# Designing a nanobody against a bacterial NADAR domain protein

The target was a bacterial NADAR domain-containing protein: MRRIGNITAFFGAADVLSNWHPCHFTYHEVAFTSTEQFMMYAKAMLFDDHDTASKILAASLPREQKRLGRAVRGFDNASWERCRESIMFVGCREKFRQNAELAAVLRDTGSSVLVEASPYDRIWGVGLGETDPRLADSSNWQGLNLLGKTLMRVRDVLFPQ

The starting nanobody, numbered sequentially along its chain: EVQLQESGGGLVQAGGSLRLSCAASGSILILYKSGWYRQAPGKQREVVAVISPVLRTEYVDSVKGRFTISRDNAKNTVYLQMNSLKPEDTAVYYCNVRDLLASTKSEWGKGTLVTVSS

Modelled complex:
Amino acid sequence: MRRIGNITAFFGAADVLSNWHPCHFTYHEVAFTSTEQFMMYAKAMLFDDHDTASKILAASLPREQKRLGRAVRGFDNASWERCRESIMFVGCREKFRQNAELAAVLRDTGSSVLVEASPYDRIWGVGLGETDPRLADSSNWQGLNLLGKTLMRVRDVLFPQ
Amino acid sequence: EVQLQESGGGLVQAGGSLRLSCAASGSILILYKSGWYRQAPGKQREVVAVISPVLRTEYVDSVKGRFTISRDNAKNTVYLQMNSLKPEDTAVYYCNVRDLLASTKSEWGKGTLVTVSS
Repeated sequence: MRRIGNITAFFGAADVLSNWHPCHFTYHEVAFTSTEQFMMYAKAMLFDDHDTASKILAASLPREQKRLGRAVRGFDNASWERCRESIMFVGCREKFRQNAELAAVLRDTGSSVLVEASPYDRIWGVGLGETDPRLADSSNWQGLNLLGKTLMRVRDVLFPQ
Repeated sequence: EVQLQESGGGLVQAGGSLRLSCAASGSILILYKSGWYRQAPGKQREVVAVISPVLRTEYVDSVKGRFTISRDNAKNTVYLQMNSLKPEDTAVYYCNVRDLLASTKSEWGKGTLVTVSS
């Protein structure tokens, strides 16, 4: 994680705020090893692809979980776009609610704007890497930063002023 | 945990319409399959309609073309529009939600009475 003025930028599995960060949490007795696994499992279940859902739960690596999520049968992007932010909120909330050490990292970001500095992801991230000087000004961002927005909402719910 | 409150039941003449509502609280419905069930006097509870988070629907044959299930995720509410009502539709109507990710977790509403007079 890297502080840039009022921005906290994160990227990669080593950063607690990343969907690829190793963790353990449950949702109604189903266990997950990352937020990526939760998201891809929920995606498969939304489109009734139970075979892929089972493979996602058996996959230990976020890269494989993501690959399986791209292969979900019956996928409809318009439906996914309507659901994905709410699903991400639930996954992130449970990750931090159930893991006090990770929750402390989220709390300690204070009121800073959280940014996924992914040069590759323009939906969940901003399409700019951690070392890109354009990160400092949000007018330069090339992505929606839905993960950063979701994490800020989770921070507000878990640590109300 | 999800708490459910139904409304919109009542007395209506055959051929009439009613709209049932099921407001959910305590959780976000996006992770739940939702449905309407009914129980007529002396009969077992039966499925009427179900709707998935991605708006896929299924109906029992006896209501197809007459009933429409819908959901409004922003209002955390599930609806049943009942048109062309018949006396055999008289029952207590129950809302049910079932966890998408953990299908053994479900919650029931208290029910709302629908009476269709001939």

All structures and outcomes here came from computational predictions of the interface, not from measurements.

## The CDR1 and CDR2 loops

The first round changed the binder's tyrosine 32 to asparagine, and predicted affinity fell below that of the starting template. This CDR1 tyrosine had only grazed the target's Tyr27 and His28, and asparagine made no lasting contact. The binder's Leu31 also lost its packing against target Tyr27 and Val90, so the ring may have helped shape the loop.

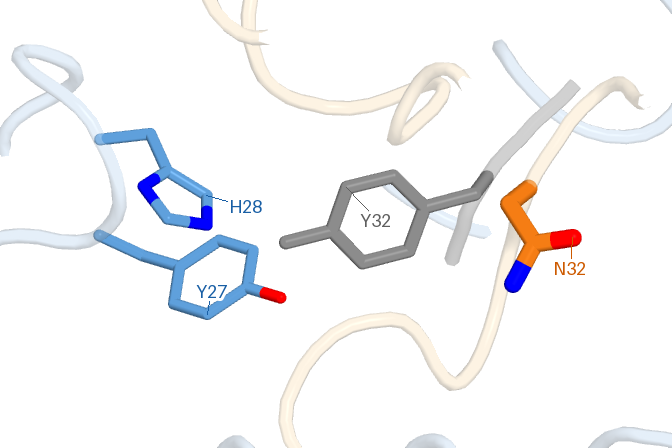
Tyrosine 32 to asparagine near target Tyr27 and His28, with the old side chain in gray, the new one in orange and target residues in blue. Throughout, dashed lines are the polar contacts of just the one model drawn; some don't hold up in repeat predictions, and the text doesn't count them.

Changing proline 53 to tyrosine in CDR2 gave looser modelled binding. Both side chains rested on the target's Leu46, but binder Lys33 lost its salt bridge to target Asp48, and binder Val54 left target Phe47. A new backbone hydrogen bond from Val54 to target Arg82 apparently did not compensate.

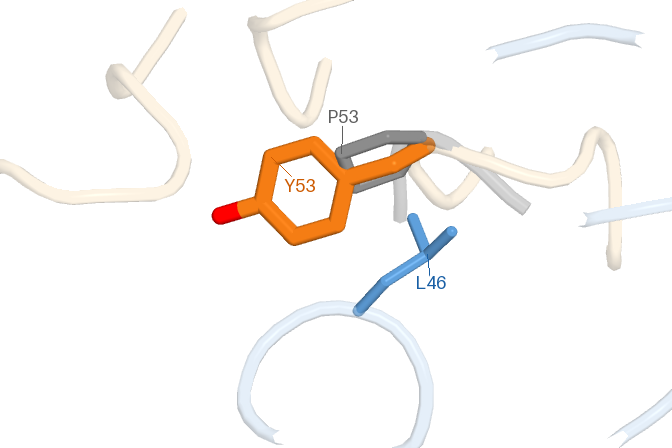
Proline 53 to tyrosine beside target Leu46.

Substituting proline 53 to leucine also made the binder inferior to the template in predicted binding. Leucine reached the target's Cys83 as well as Leu46, but the pose shifted, with binder Ile30 moving from target Cys83 and Ser86 to Ile87 and Val90. Proline's compact, rigid ring probably suited this loop better than either larger residue, and it stayed.

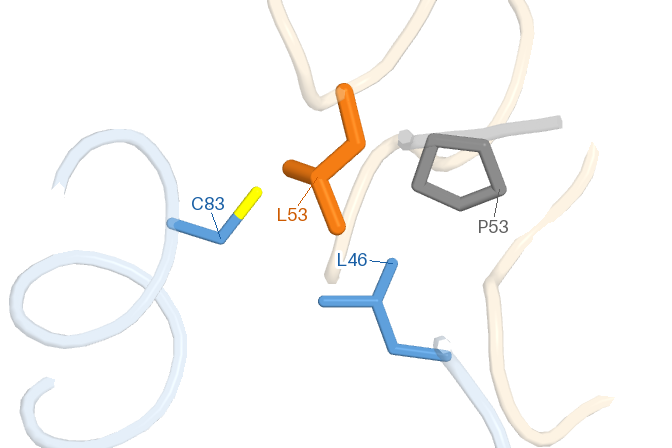
Proline 53 to leucine with target Leu46 and Cys83.

## CDR3 and the target's Tyr27 to Glu29

For lysine 105 to asparagine, the computed change in binding was an increase. Lysine had simply leaned on the target's His28, whereas the shorter amide also hydrogen-bonded to it. Binder Asp99 gave up His28, but Ser103 gained hydrogen bonds to target Glu29 and Ala102 settled against target Tyr27. These new contacts plausibly explained the gain, and Asn105 entered the template.

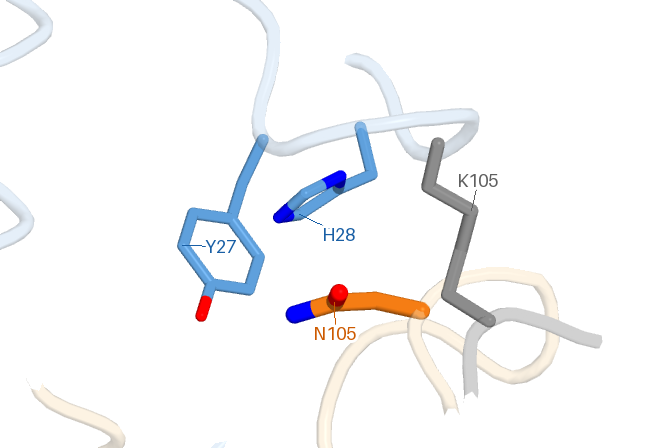
Lysine 105 to asparagine near target Tyr27 and His28.

Once alanine 102 was changed to histidine, the binder was expected to grip more loosely than the template. Alanine had touched both Tyr27 and His28 of the target, while histidine kept only His28. The binder's Asp99 switched from Tyr27 to His28, and its Ser103 lost a backbone hydrogen bond to target Glu29, suggesting that the ring crowded the loop.

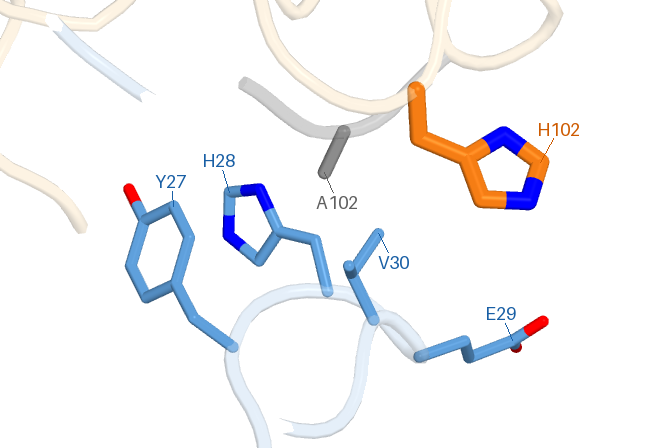
Alanine 102 to histidine beside target residues Tyr27 to Val30.

## CDR2 and the target's Leu46 to Asp48

The next round took valine 54 to arginine, which raised predicted affinity. Valine had nestled against the target's Leu46, Phe47 and Ser79. Arginine kept all three, hydrogen-bonded to the Leu46 backbone and formed a salt bridge with target Asp48, replacing the one from binder Lys33. Its long hydrocarbon stem and charged tip seemed well matched to a greasy patch with an acidic edge. Arg54 was carried forward.

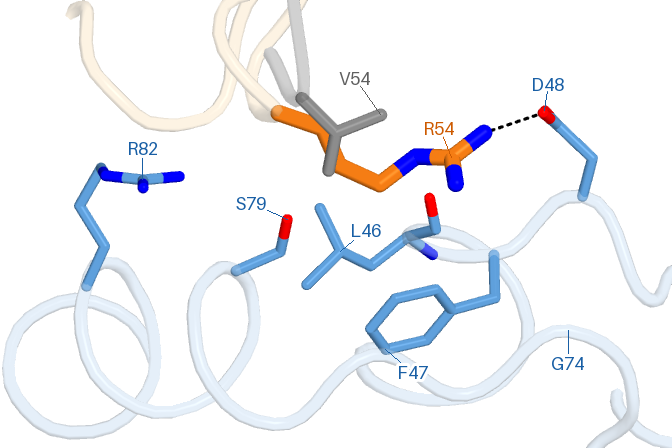
Valine 54 to arginine among target Leu46, Phe47, Asp48 and Ser79.

After arginine 54 to tyrosine, computed affinity stood far below the template's. Tyrosine still touched target Leu46 and Ser79, but offered Asp48 only a neutral hydrogen bond, and it lost Phe47 and the bond to the Leu46 backbone. Binder Leu100 also came away from target Met45 and Leu46. A stiff, uncharged ring apparently could not do arginine's job.

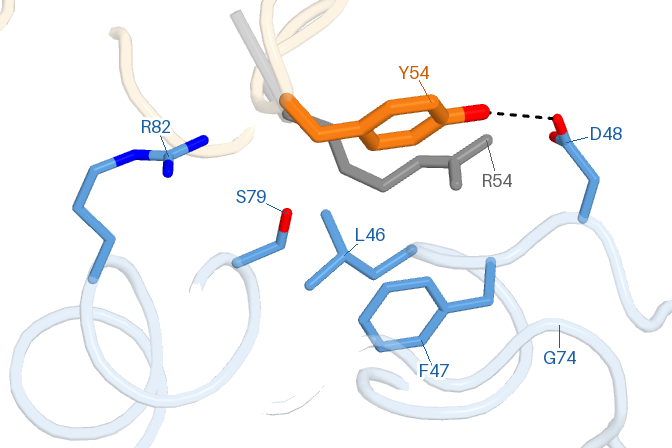
Arginine 54 to tyrosine among target Leu46, Phe47, Asp48 and Ser79.

## From CDR1 to the tip of CDR3

Changing the binder's serine 27 to tyrosine left modelled binding about steady. Neither side chain made a consistent contact with the target, so the added ring presumably had little to offer. The template kept serine.

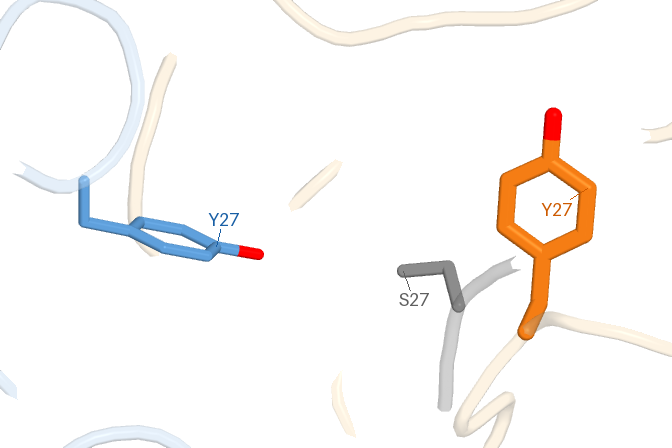
Serine 27 to tyrosine in the binder, shown with the target's own Tyr27.

In predicted binding, asparagine 105 to aspartate made the binder far inferior to the template. Despite its similar shape, aspartate lost the hydrogen bond to target His28 and only brushed that residue. Backbone bonds from binder Leu101 to target Tyr41 and from binder Ser103 to target Glu29 vanished too. Aspartate lacks the amide's hydrogen-bond donor, and its negative charge may have been unwelcome near Glu29.

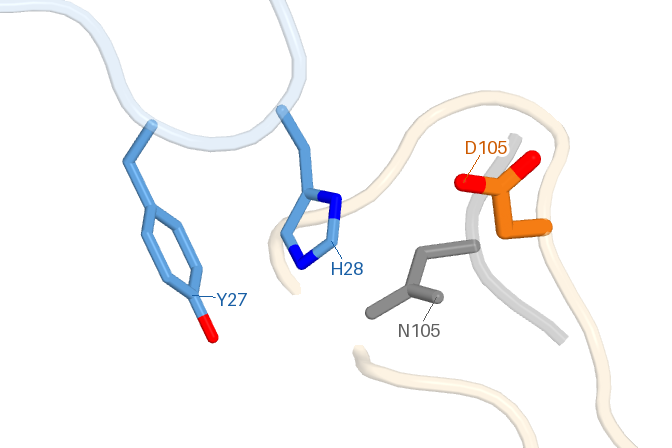
Asparagine 105 to aspartate near target Tyr27 and His28.

For leucine 101 to phenylalanine, the computed result was a large decrease in binding. Leucine had filled a pocket lined by the target's Tyr27, Phe38, Tyr41, Ala42 and Met45, with its backbone hydrogen-bonded to Tyr41. Phenylalanine reached further, to target Val30 and Phe32, but lost Met45 and that bond, while binder Asp99 let go of target Tyr27. The larger ring probably unseated the loop.

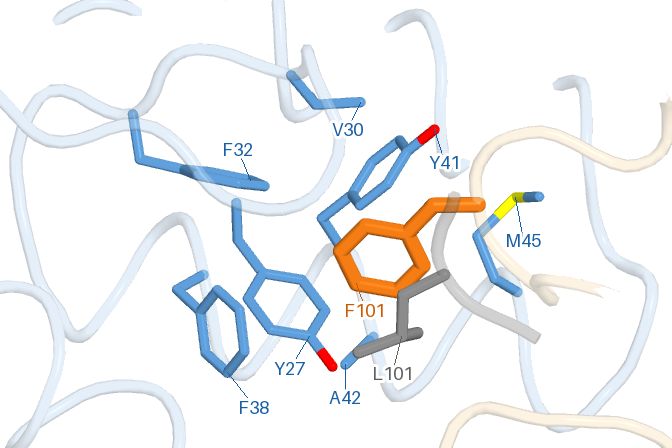
Leucine 101 to phenylalanine among target Tyr27, Val30, Phe32, Phe38, Tyr41, Ala42 and Met45.

With leucine 101 changed to histidine, the binder was predicted to hold on far more loosely than the template. It could not be placed reliably on the target, so there were no new contacts to compare. A polar ring was presumably a poor fit for this largely hydrophobic pocket, and leucine remained.

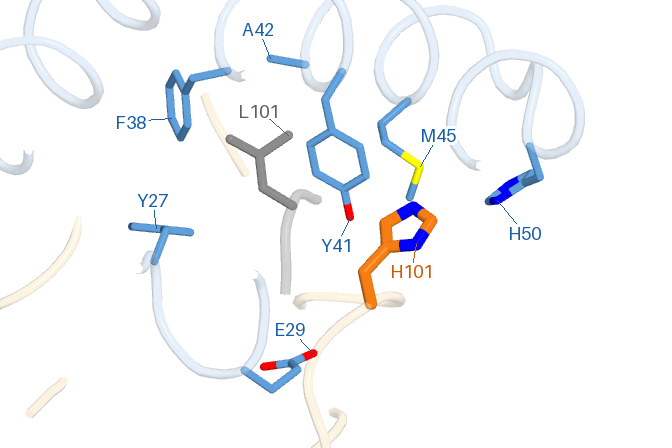
Leucine 101 to histidine, laid onto the template's pose, near target Tyr27, Phe38, Tyr41, Ala42 and Met45.

## The target's Ser86 to Val90 helix and the His28 loop

Substituting isoleucine 28 to phenylalanine in CDR1 raised modelled affinity. Isoleucine had touched only the target's Phe89, while the broader ring also lay across Ser86 and Val90 on the same helix. Covering more of this mostly nonpolar surface looked like a possible reason, and Phe28 joined the template.

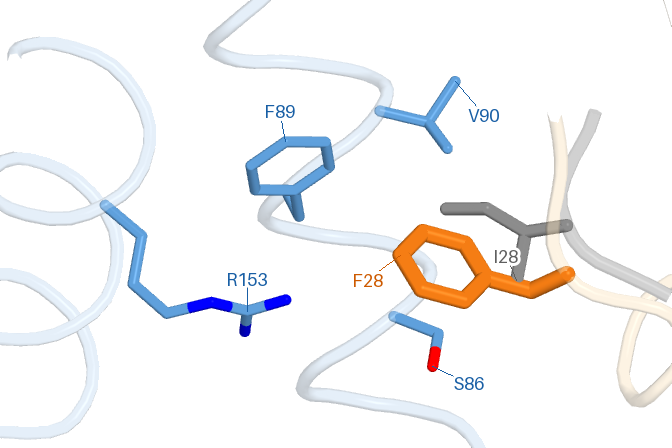
Isoleucine 28 to phenylalanine against target Ser86, Phe89 and Val90.

Predicted affinity after alanine 102 to leucine stood far below that of the template. Like histidine, leucine kept the target's His28 but lost its Tyr27, and both Ser103 and Thr104 of the binder lost hydrogen bonds to target Glu29. With a polar and a greasy replacement both faring worse, size was the likely problem.

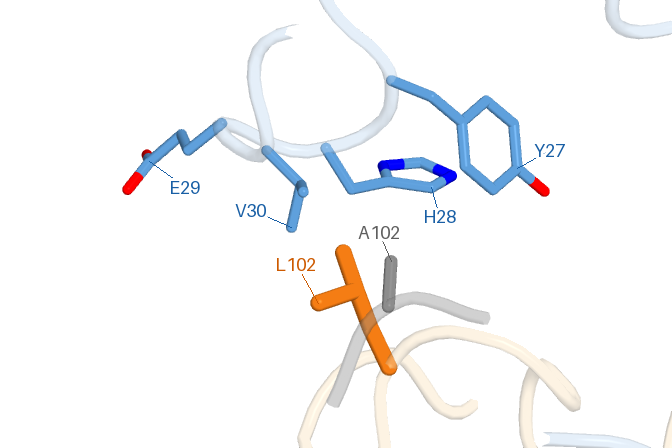
Alanine 102 to leucine beside target residues Tyr27 to Val30.

Changing phenylalanine 28 to glutamine left computed binding roughly unchanged. Glutamine gave up the ring's contacts with target Ser86, Phe89 and Val90, while binder Leu31 picked up target Cys83. The contacts did not readily explain the tie, which cast doubt on aromatic packing as the source of the earlier gain. The template retained Phe28.

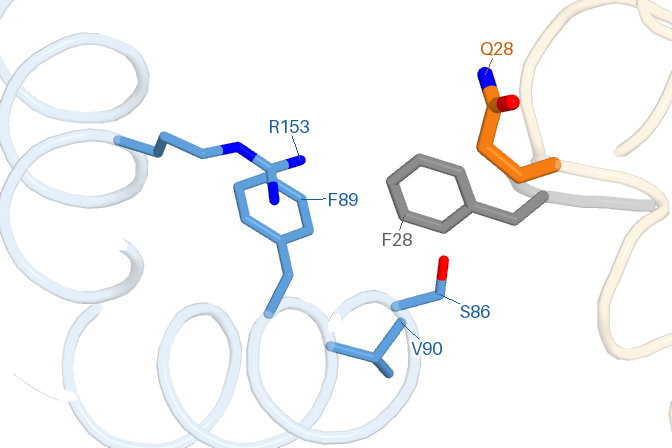
Phenylalanine 28 to glutamine near target Ser86, Phe89 and Val90.

In modelled binding, tyrosine 32 to arginine left the binder far inferior to the template. Tyrosine had skimmed the target's Tyr27, and arginine did little more with Tyr27 and His28. Further away, binder Arg54 lost its hydrogen bond to target Leu46, and binder Leu101 lost its bond to target Tyr41. As with asparagine here, the effect seemed indirect.

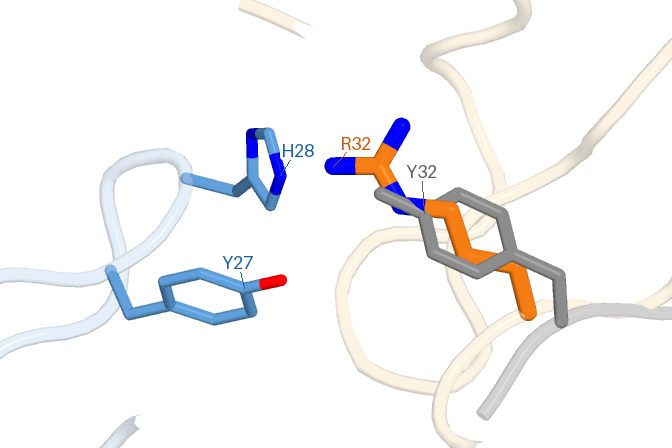
Tyrosine 32 to arginine near target Tyr27 and His28.

For aspartate 99 to glutamate in CDR3, the prediction was a large decrease in binding. Aspartate had touched and hydrogen-bonded to the target's Tyr27, and the longer glutamate did so with both Tyr27 and His28. However, binder Ala102 left Tyr27 and binder Ser103 lost its bonds to target Glu29. The extra reach probably came at the expense of the rest of the loop.

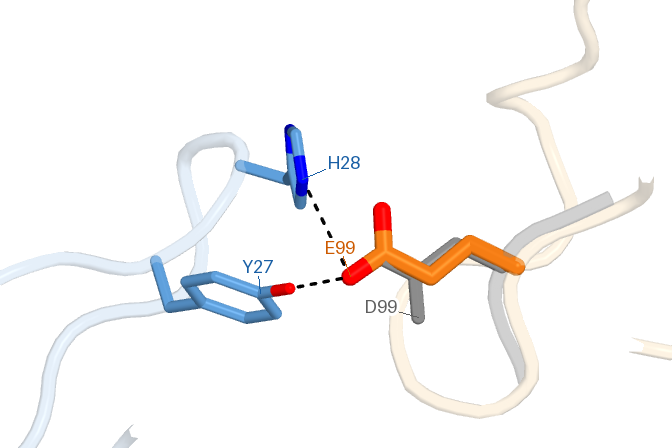
Aspartate 99 to glutamate near target Tyr27 and His28.

## What this target wants

The best design combined lysine 105 to asparagine, valine 54 to arginine and isoleucine 28 to phenylalanine. It had a confidently modelled interface and was predicted to bind far better than the start.

Its sequence was: EVQLQESGGGLVQAGGSLRLSCAASGSFLILYKSGWYRQAPGKQREVVAVISPRLRTEYVDSVKGRFTISRDNAKNTVYLQMNSLKPEDTAVYYCNVRDLLASTNSEWGKGTLVTVSS

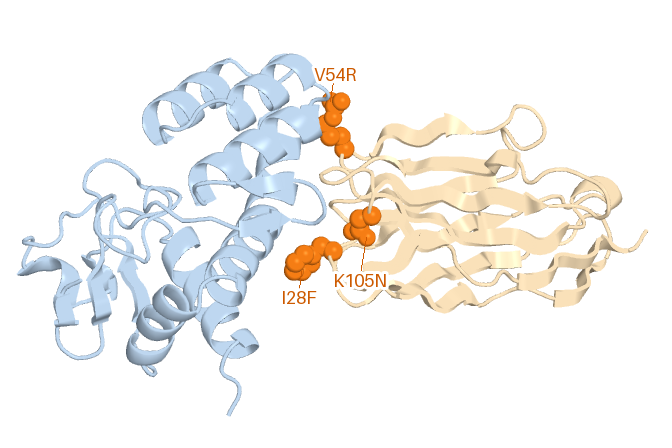
The final complex, with the target in pale blue, the binder in pale orange and side chains that differ from the start as orange spheres.

The predictions favored an interface built around CDR3. Binder position 101 needed leucine, rather than a ring, in the pocket around target Tyr41, with Leu100 lying on target Met45 and Leu46. Along the target's Tyr27 to Glu29, they preferred a short aspartate at binder position 99, a small alanine at 102 and a neutral amide at 105, leaving Ser103 and Thr104 free to hydrogen-bond to Glu29.

In CDR2 they favored proline at 53 and arginine at 54, spanning the target's Leu46, Phe47 and Asp48. In CDR1, position 28 did equally well with phenylalanine or glutamine, while Tyr32 was worth keeping despite its scant contact.

The things to avoid were extra bulk at binder positions 53, 99, 101 and 102, tyrosine at 54 and a negative charge at 105. Reaching more target residues did not improve predicted binding when it cost neighboring residues their hold.